Side-chain swaps in a nanobody against an Imm8 family immunity protein

The target is an Imm8 family immunity protein from Paenibacillus, possibly a single domain of it. The modelled site spans several strands and neighboring loops, with a mix of aromatic, aliphatic and charged residues.

Target sequence: MAIIPELKNVHVFAEGDVTGDFCISLVLDIGPADVSGADQFYATVGTAQGIADFLSTRPFIICRGFLVVPEFNLKAIKDCIQVRISECAKDDWAQTALSINRLFPWEYDEMKDYKLFS

Starting nanobody (VHH), 123 residues: EVQLVESGGGLVQPGGSLRLSCAASGFFPFVIFNIGWVRRAPGKGEELVARLRLAYGSTYYADSVKGRFTISADISKNTAYLQMNSLRVEDTAVYYCARVGSSFSEPDKVSIWGQGTLVTVSS

All structures and binding effects described here were computed, and none was measured. Residues are numbered sequentially along each chain, not by an antibody scheme. Each round made one swap in the nanobody and compared the result with the baseline, the best design up to that point.

Round 1 made the swap G101V in CDR3, the nanobody's third binding loop, and predicted affinity rose. The starting design could not be placed reliably on the target, whereas the variant settled with Val101 against the target's Tyr108 and Met111. Valine offers a nonpolar surface that glycine lacks and also restricts the backbone, and either effect may have helped. This design became the baseline.

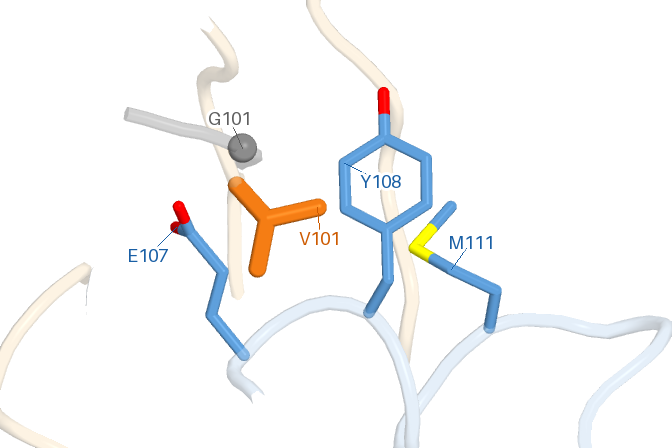
G101V is shown with the old residue in gray, the new one in orange, and target Glu107, Tyr108 and Met111 in blue. Each close-up shows one of several predicted models, with close polar atoms joined by dashes; a bond that most other predictions lack is treated as absent in the text.

Round 2 tried S102D next door, and computed binding went down. Ser102 had only grazed the target's Glu107 and Tyr108, yet with aspartate the complex no longer had a dependable arrangement. A larger, negatively charged group may fit poorly so close to a glutamate. Serine stayed.

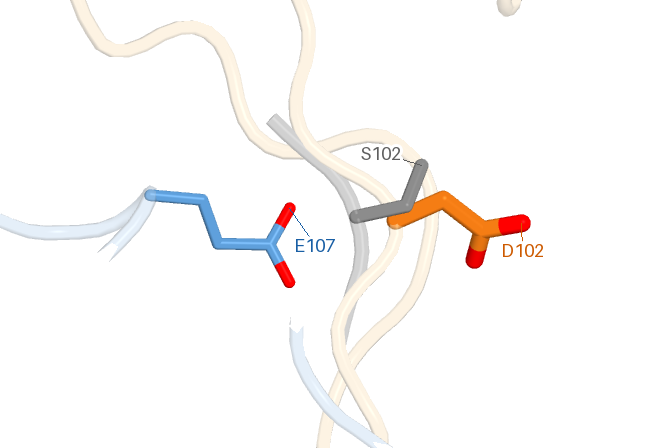
S102D is shown beside target Glu107.

In round 3, R53D in CDR2 was computed to be favorable. Arg53 had made only glancing contact with target Gln40, while Asp53 formed a hydrogen bond to it, suggesting that a short acceptor suits this amide better than a long, positive side chain. Elsewhere, the nanobody's Arg99 gained packing against target Tyr42, and its Lys109 against target Tyr108 and Leu116. R53D joined G101V in the baseline.

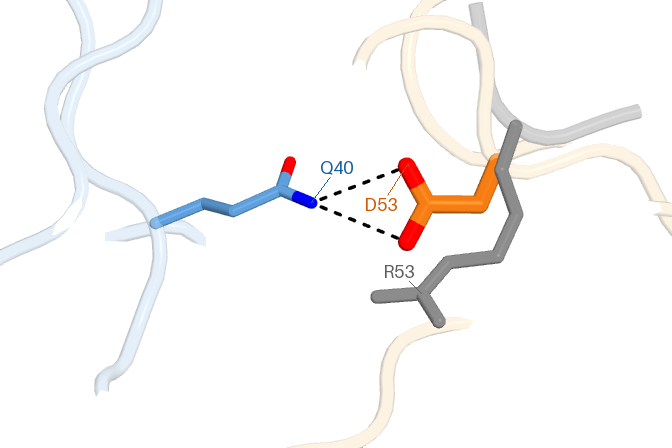
R53D is shown with target Gln40.

Round 4 brought V100I in CDR3, which underperformed in silico. Val100 had no lasting contact with the target, and isoleucine merely brushed target Leu116. Meanwhile the nanobody's Phe30 and Arg99 stopped packing against target Ala43 and Tyr42, respectively, and its Glu46 lost a salt bridge to target Lys115. The extra carbon may have disturbed how the loop sat, and the swap was dropped.

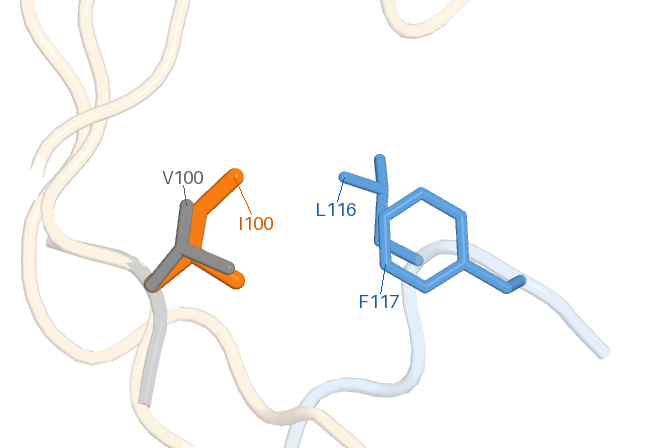
V100I is shown near target Leu116 and Phe117.

With K109Y in CDR3, in round 5, predicted affinity fell. Lys109 had lain against the target's Tyr108, Tyr114 and Leu116, and tyrosine kept these partners while adding target Met111. However, the nanobody's Val101 lost that same methionine, and target Lys115 lost both the salt bridge and a backbone hydrogen bond to nanobody Val110. The ring seems to have gained contact at its neighbors' expense, so lysine remained.

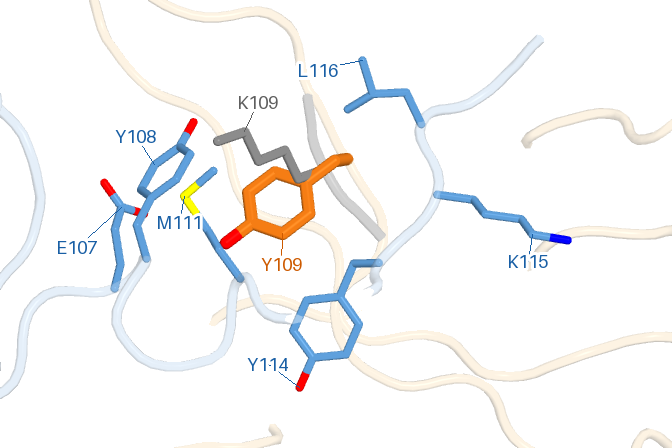
K109Y is shown among target Tyr108, Met111, Tyr114, Lys115 and Leu116.

Round 6 tested S103R in CDR3, and the swap was computed to be unfavorable. Ser103 had hydrogen-bonded to target Asp39 and held target Tyr108 through packing and a backbone hydrogen bond. Arginine traded all of this for a salt bridge to target Glu107, and the nanobody's Phe104 came away from target Asp39. Pairing charges apparently did not make up for the close fit of a small hydroxyl side chain. The baseline was unchanged.

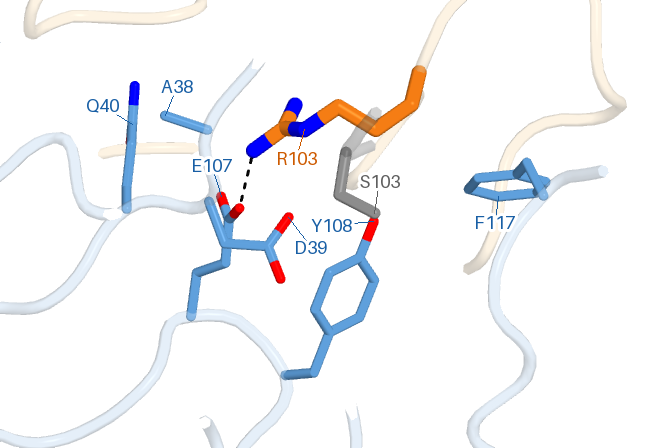
S103R is shown with target Asp39, Glu107 and Tyr108.

In round 7, S105D in CDR3 sent computed binding down. Neither residue contacted the target consistently in this comparison, so direct contacts do not explain the result. Despite some gains elsewhere, nanobody Arg99 and Ser111 lost their packing on target Tyr42 and Tyr114, and the backbone bond to target Lys115 disappeared, which suggests an indirect effect. Serine was kept.

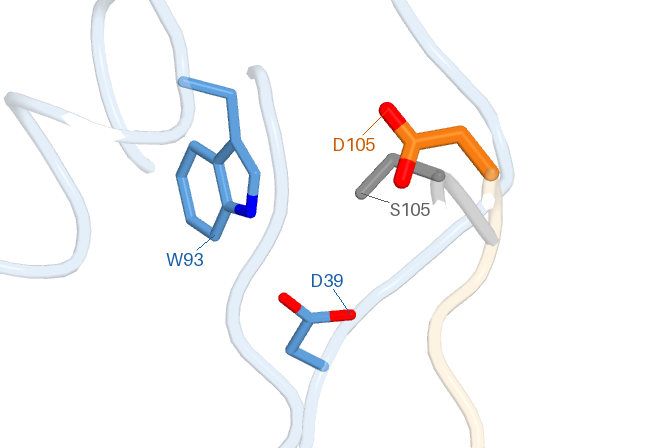
S105D is shown near target Asp39 and Trp93.

Round 8 made the swap S102W, and predicted affinity fell. For all its size, tryptophan only skimmed the target's Glu107 and Tyr108, as serine had. Nanobody Phe104 lost target Val35, and nanobody Lys109 lost target Leu116. Together with the aspartate result, this suggested a position that prefers a small residue, and the swap was set aside.

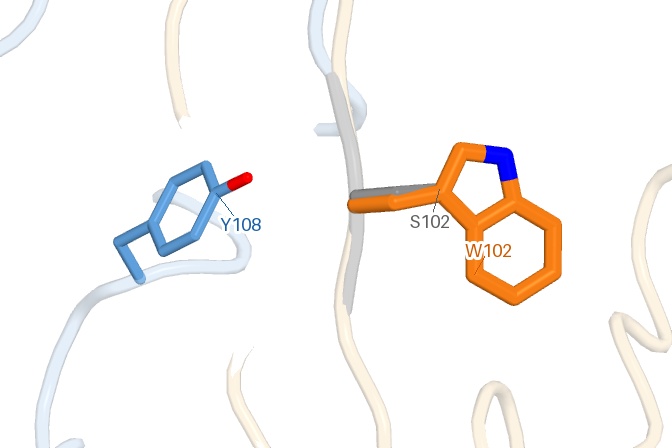
S102W is shown beside target Tyr108.

K109D, in round 9, underperformed in silico. The short aspartate touched target Met111 but gave up lysine's packing against target Tyr108, Tyr114 and Leu116. As with tyrosine, both links to target Lys115 were lost. Lysine's long, flexible chain may lie along this loop in a way that neither replacement could, and its charge may also suit the acidic surroundings. It stayed in the baseline.

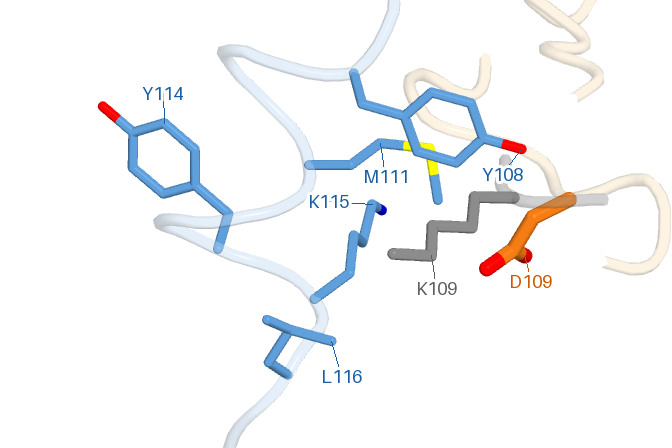
K109D is shown among target Tyr108, Met111, Tyr114, Lys115 and Leu116.

Round 10 tried V110I in CDR3, and computed binding went down. Isoleucine preserved valine's backbone hydrogen bond with target Lys115 and its packing against target Phe117, and contacts with target Asp39 and Met111 even appeared elsewhere. Nothing in these contacts accounts for the decline. Valine was retained.

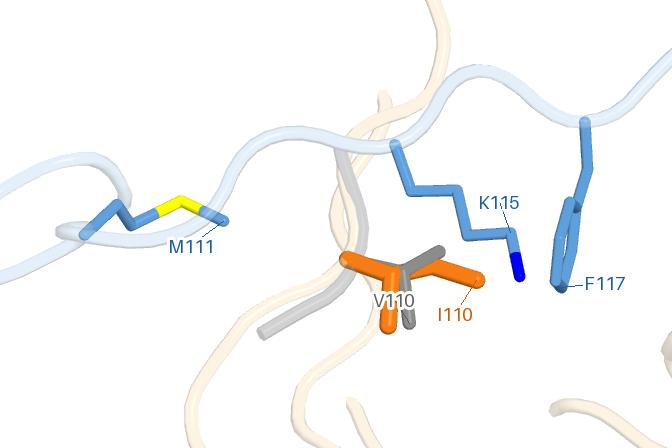
V110I is shown with target Met111, Lys115 and Phe117.

Round 11 tried S111F in CDR3, and computed binding went up. Ser111 had rested against the target's Met111 and Tyr114, whereas Phe111 lay against its Tyr108 and Glu110, and the nanobody shifted on the surface. Nanobody Phe28 now reached target Met111, Ser103 hydrogen-bonded to target Glu107, and Phe104 paired its backbone with that of target Ala38. In exchange, the salt bridge to target Lys115 went, as did the packing of nanobody Leu48 on target Phe117 and of nanobody Val101 on target Met111. The gain plausibly came from both the aromatic packing and the new seating. The baseline now carried G101V, R53D and S111F.

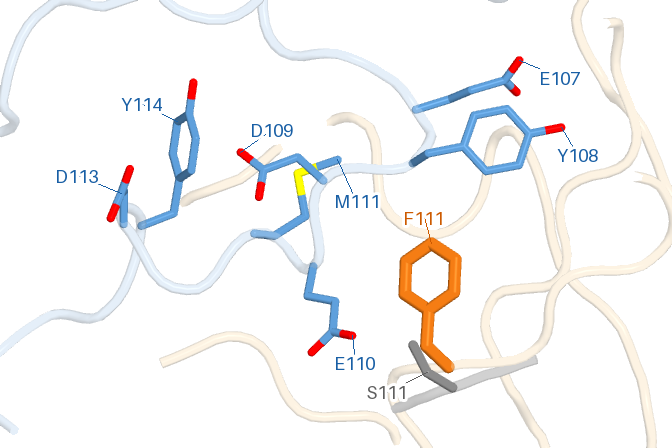
S111F is shown among target Tyr108, Glu110, Met111 and Tyr114.

In round 12, E106R in CDR3 made predicted affinity fall sharply. Both residues packed against target Tyr108 and made a backbone hydrogen bond to it, so the contacts leave the loss unexplained. Reversing the charge might have unsettled CDR3 itself, although that is conjecture. Glutamate stayed.

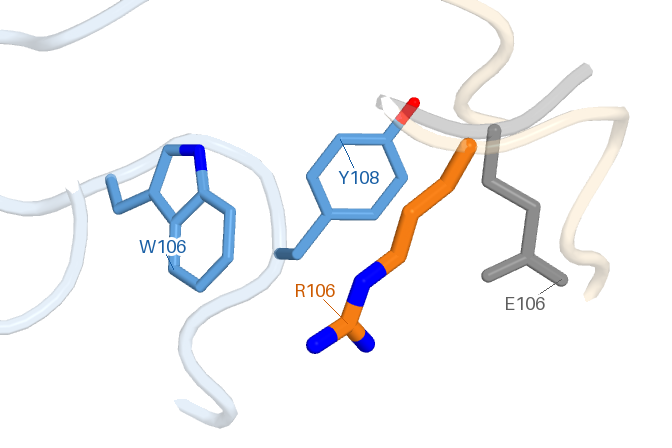
E106R is shown beside target Trp106 and Tyr108.

Round 13 applied D53R, restoring the starting residue, and this was computed to be strongly unfavorable. The hydrogen bond to target Gln40 gave way to a faint touch, and the nanobody moved. Its Phe28 left target Met111, its Arg99 stopped packing against target Tyr42, and its Ser103 lost the bond to target Glu107. Aspartate had now been preferred in two different backgrounds, and it was kept.

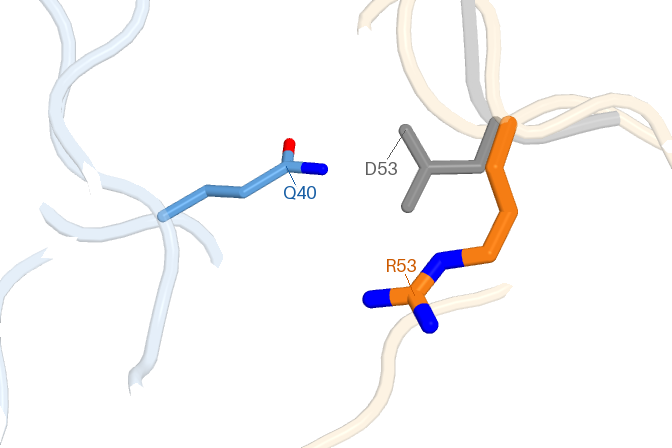
D53R is shown with target Gln40.

Round 14 turned to CDR1 with F30Y, which underperformed in silico. Phe30 had sat against the target's Tyr42 and Ala43. Tyrosine kept both, reached target Pro105 and hydrogen-bonded to target Thr44, but the binding geometry changed, and nanobody Phe104 lost its packing on target Val35 and its backbone bond with target Ala38. Accommodating the hydroxyl may have pulled CDR3 out of place. The swap was not carried forward.

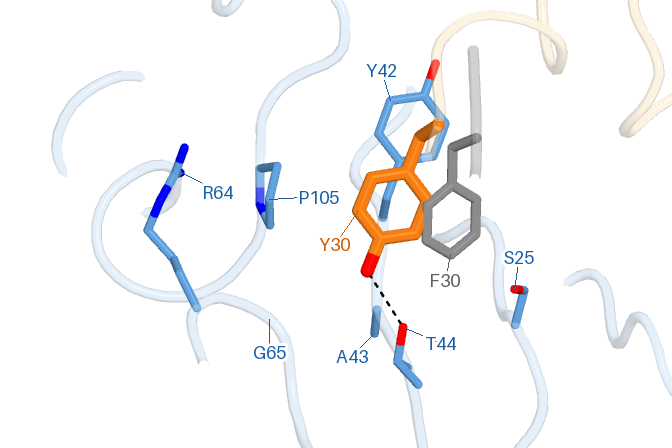
F30Y is shown with target Tyr42, Ala43, Thr44 and Pro105.

With S102Y, in round 15, computed binding went down steeply. Serine's light touch on target Tyr108 became an equally light one on target Glu107. The nanobody repositioned, gaining framework contacts with target Phe117, while its Ser103 lost the hydrogen bond to target Glu107 and its Phe28 lost target Met111. Aspartate, tryptophan and tyrosine had all fared worse than serine, consistent with a need for smallness at this point in the loop. The baseline held.

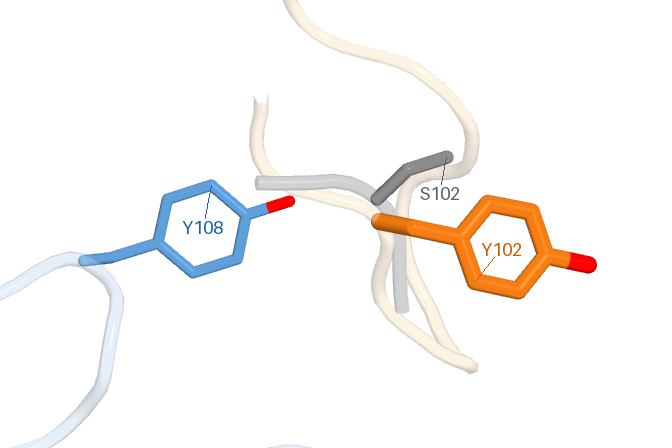
S102Y is shown beside target Tyr108.

Round 16 tested F30M, and predicted affinity was essentially unchanged. Methionine kept target Tyr42 and exchanged target Ala43 for Pro105 and Met111, while nanobody Phe28 lost its own contact with that Met111. Read alongside F30Y, this suggests that nonpolar bulk matters more here than an aromatic ring. With no clear gain, phenylalanine remained.

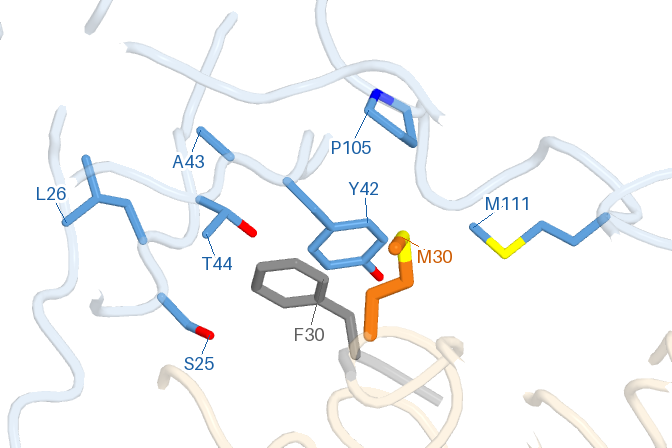
F30M is shown with target Tyr42, Ala43, Pro105 and Met111.

F111Y, in round 17, probably underperformed in silico, though the result was uncertain. The ring left the target's Tyr108 and Glu110 for its Asp113, and nanobody Phe30 lost target Ala43. The added hydroxyl may have drawn the side chain toward more polar surroundings and away from its aromatic partner. Phe111 was kept.

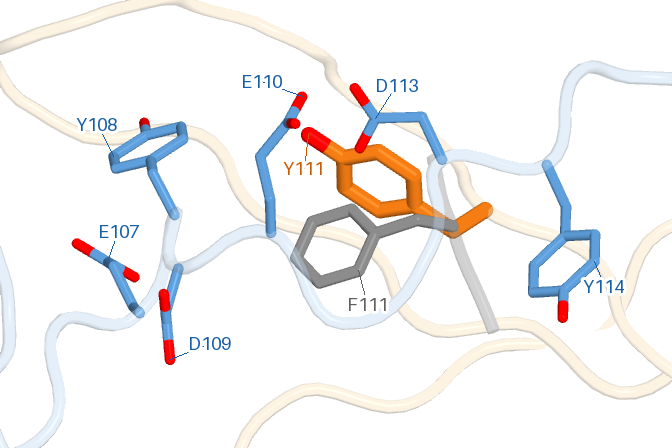
F111Y is shown among target Tyr108, Glu110 and Asp113.

Round 18 made the swap S103I, and predicted affinity fell by a wide margin. Isoleucine packed against the target's Asp39, Trp106, Glu107 and Tyr108, but serine's hydrogen bonds to the latter two were gone. The nanobody shifted, and its Phe104 lost both packing and backbone pairing with target Ala38. As with arginine, a larger side chain seems to have disrupted a close polar fit. Serine stayed.

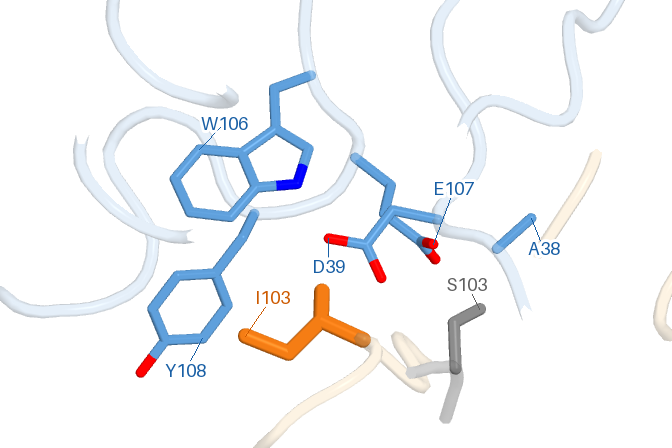
S103I is shown with target Ala38, Asp39, Trp106, Glu107 and Tyr108.

The best design overall was the baseline set in round 11, carrying R53D, G101V and S111F. Its computed binding was far better than that of the start, and its interface was predicted with moderate confidence.

Final nanobody: EVQLVESGGGLVQPGGSLRLSCAASGFFPFVIFNIGWVRRAPGKGEELVARLDLAYGSTYYADSVKGRFTISADISKNTAYLQMNSLRVEDTAVYYCARVVSSFSEPDKVFIWGQGTLVTVSS

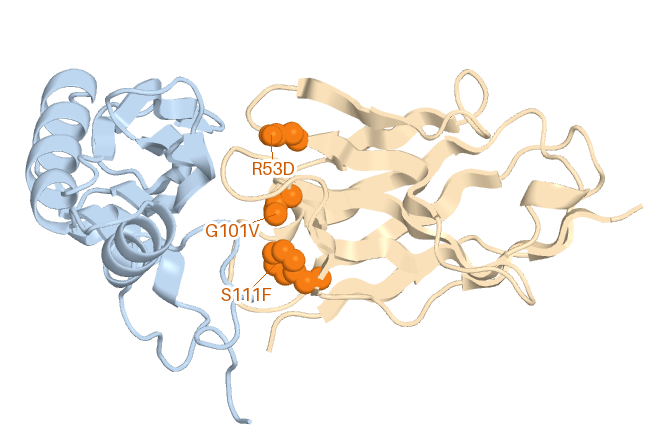
The whole final complex is shown with the target in pale blue, the nanobody in pale orange, and the side chains that differ from the start as orange spheres.

The predictions favor a binder that gathers CDR3 around the target's Tyr108, with nonpolar side chains at Val101 and Phe111, a small hydrogen-bonding residue at Ser103, and Glu106 and Lys109 left as they are. They also favor a short acceptor, Asp53, facing target Gln40, and phenylalanine or methionine at binder position 30 against target Tyr42.

Other modelled contacts came from positions that were never varied, so their preferences are untested. Nanobody Phe104 sat among the target's Pro32, Val35, Gly37, Ala38 and Trp93. Nanobody Phe33, Ala55 and Tyr56 covered the strands around target His11, Phe13 and Val27, while nanobody Asn34 and Arg99 hydrogen-bonded to target Tyr42.

On the binder, the predictions argue against larger residues at 102 and 103, arginine at 53 or 106, and isoleucine in place of valine at 100 or 110. They also disfavor aspartate at 105 or 109, and tyrosine at 30, at 109 and probably at 111. An extra contact was often not enough to raise predicted affinity, so each swap is best judged by what happens across the whole interface.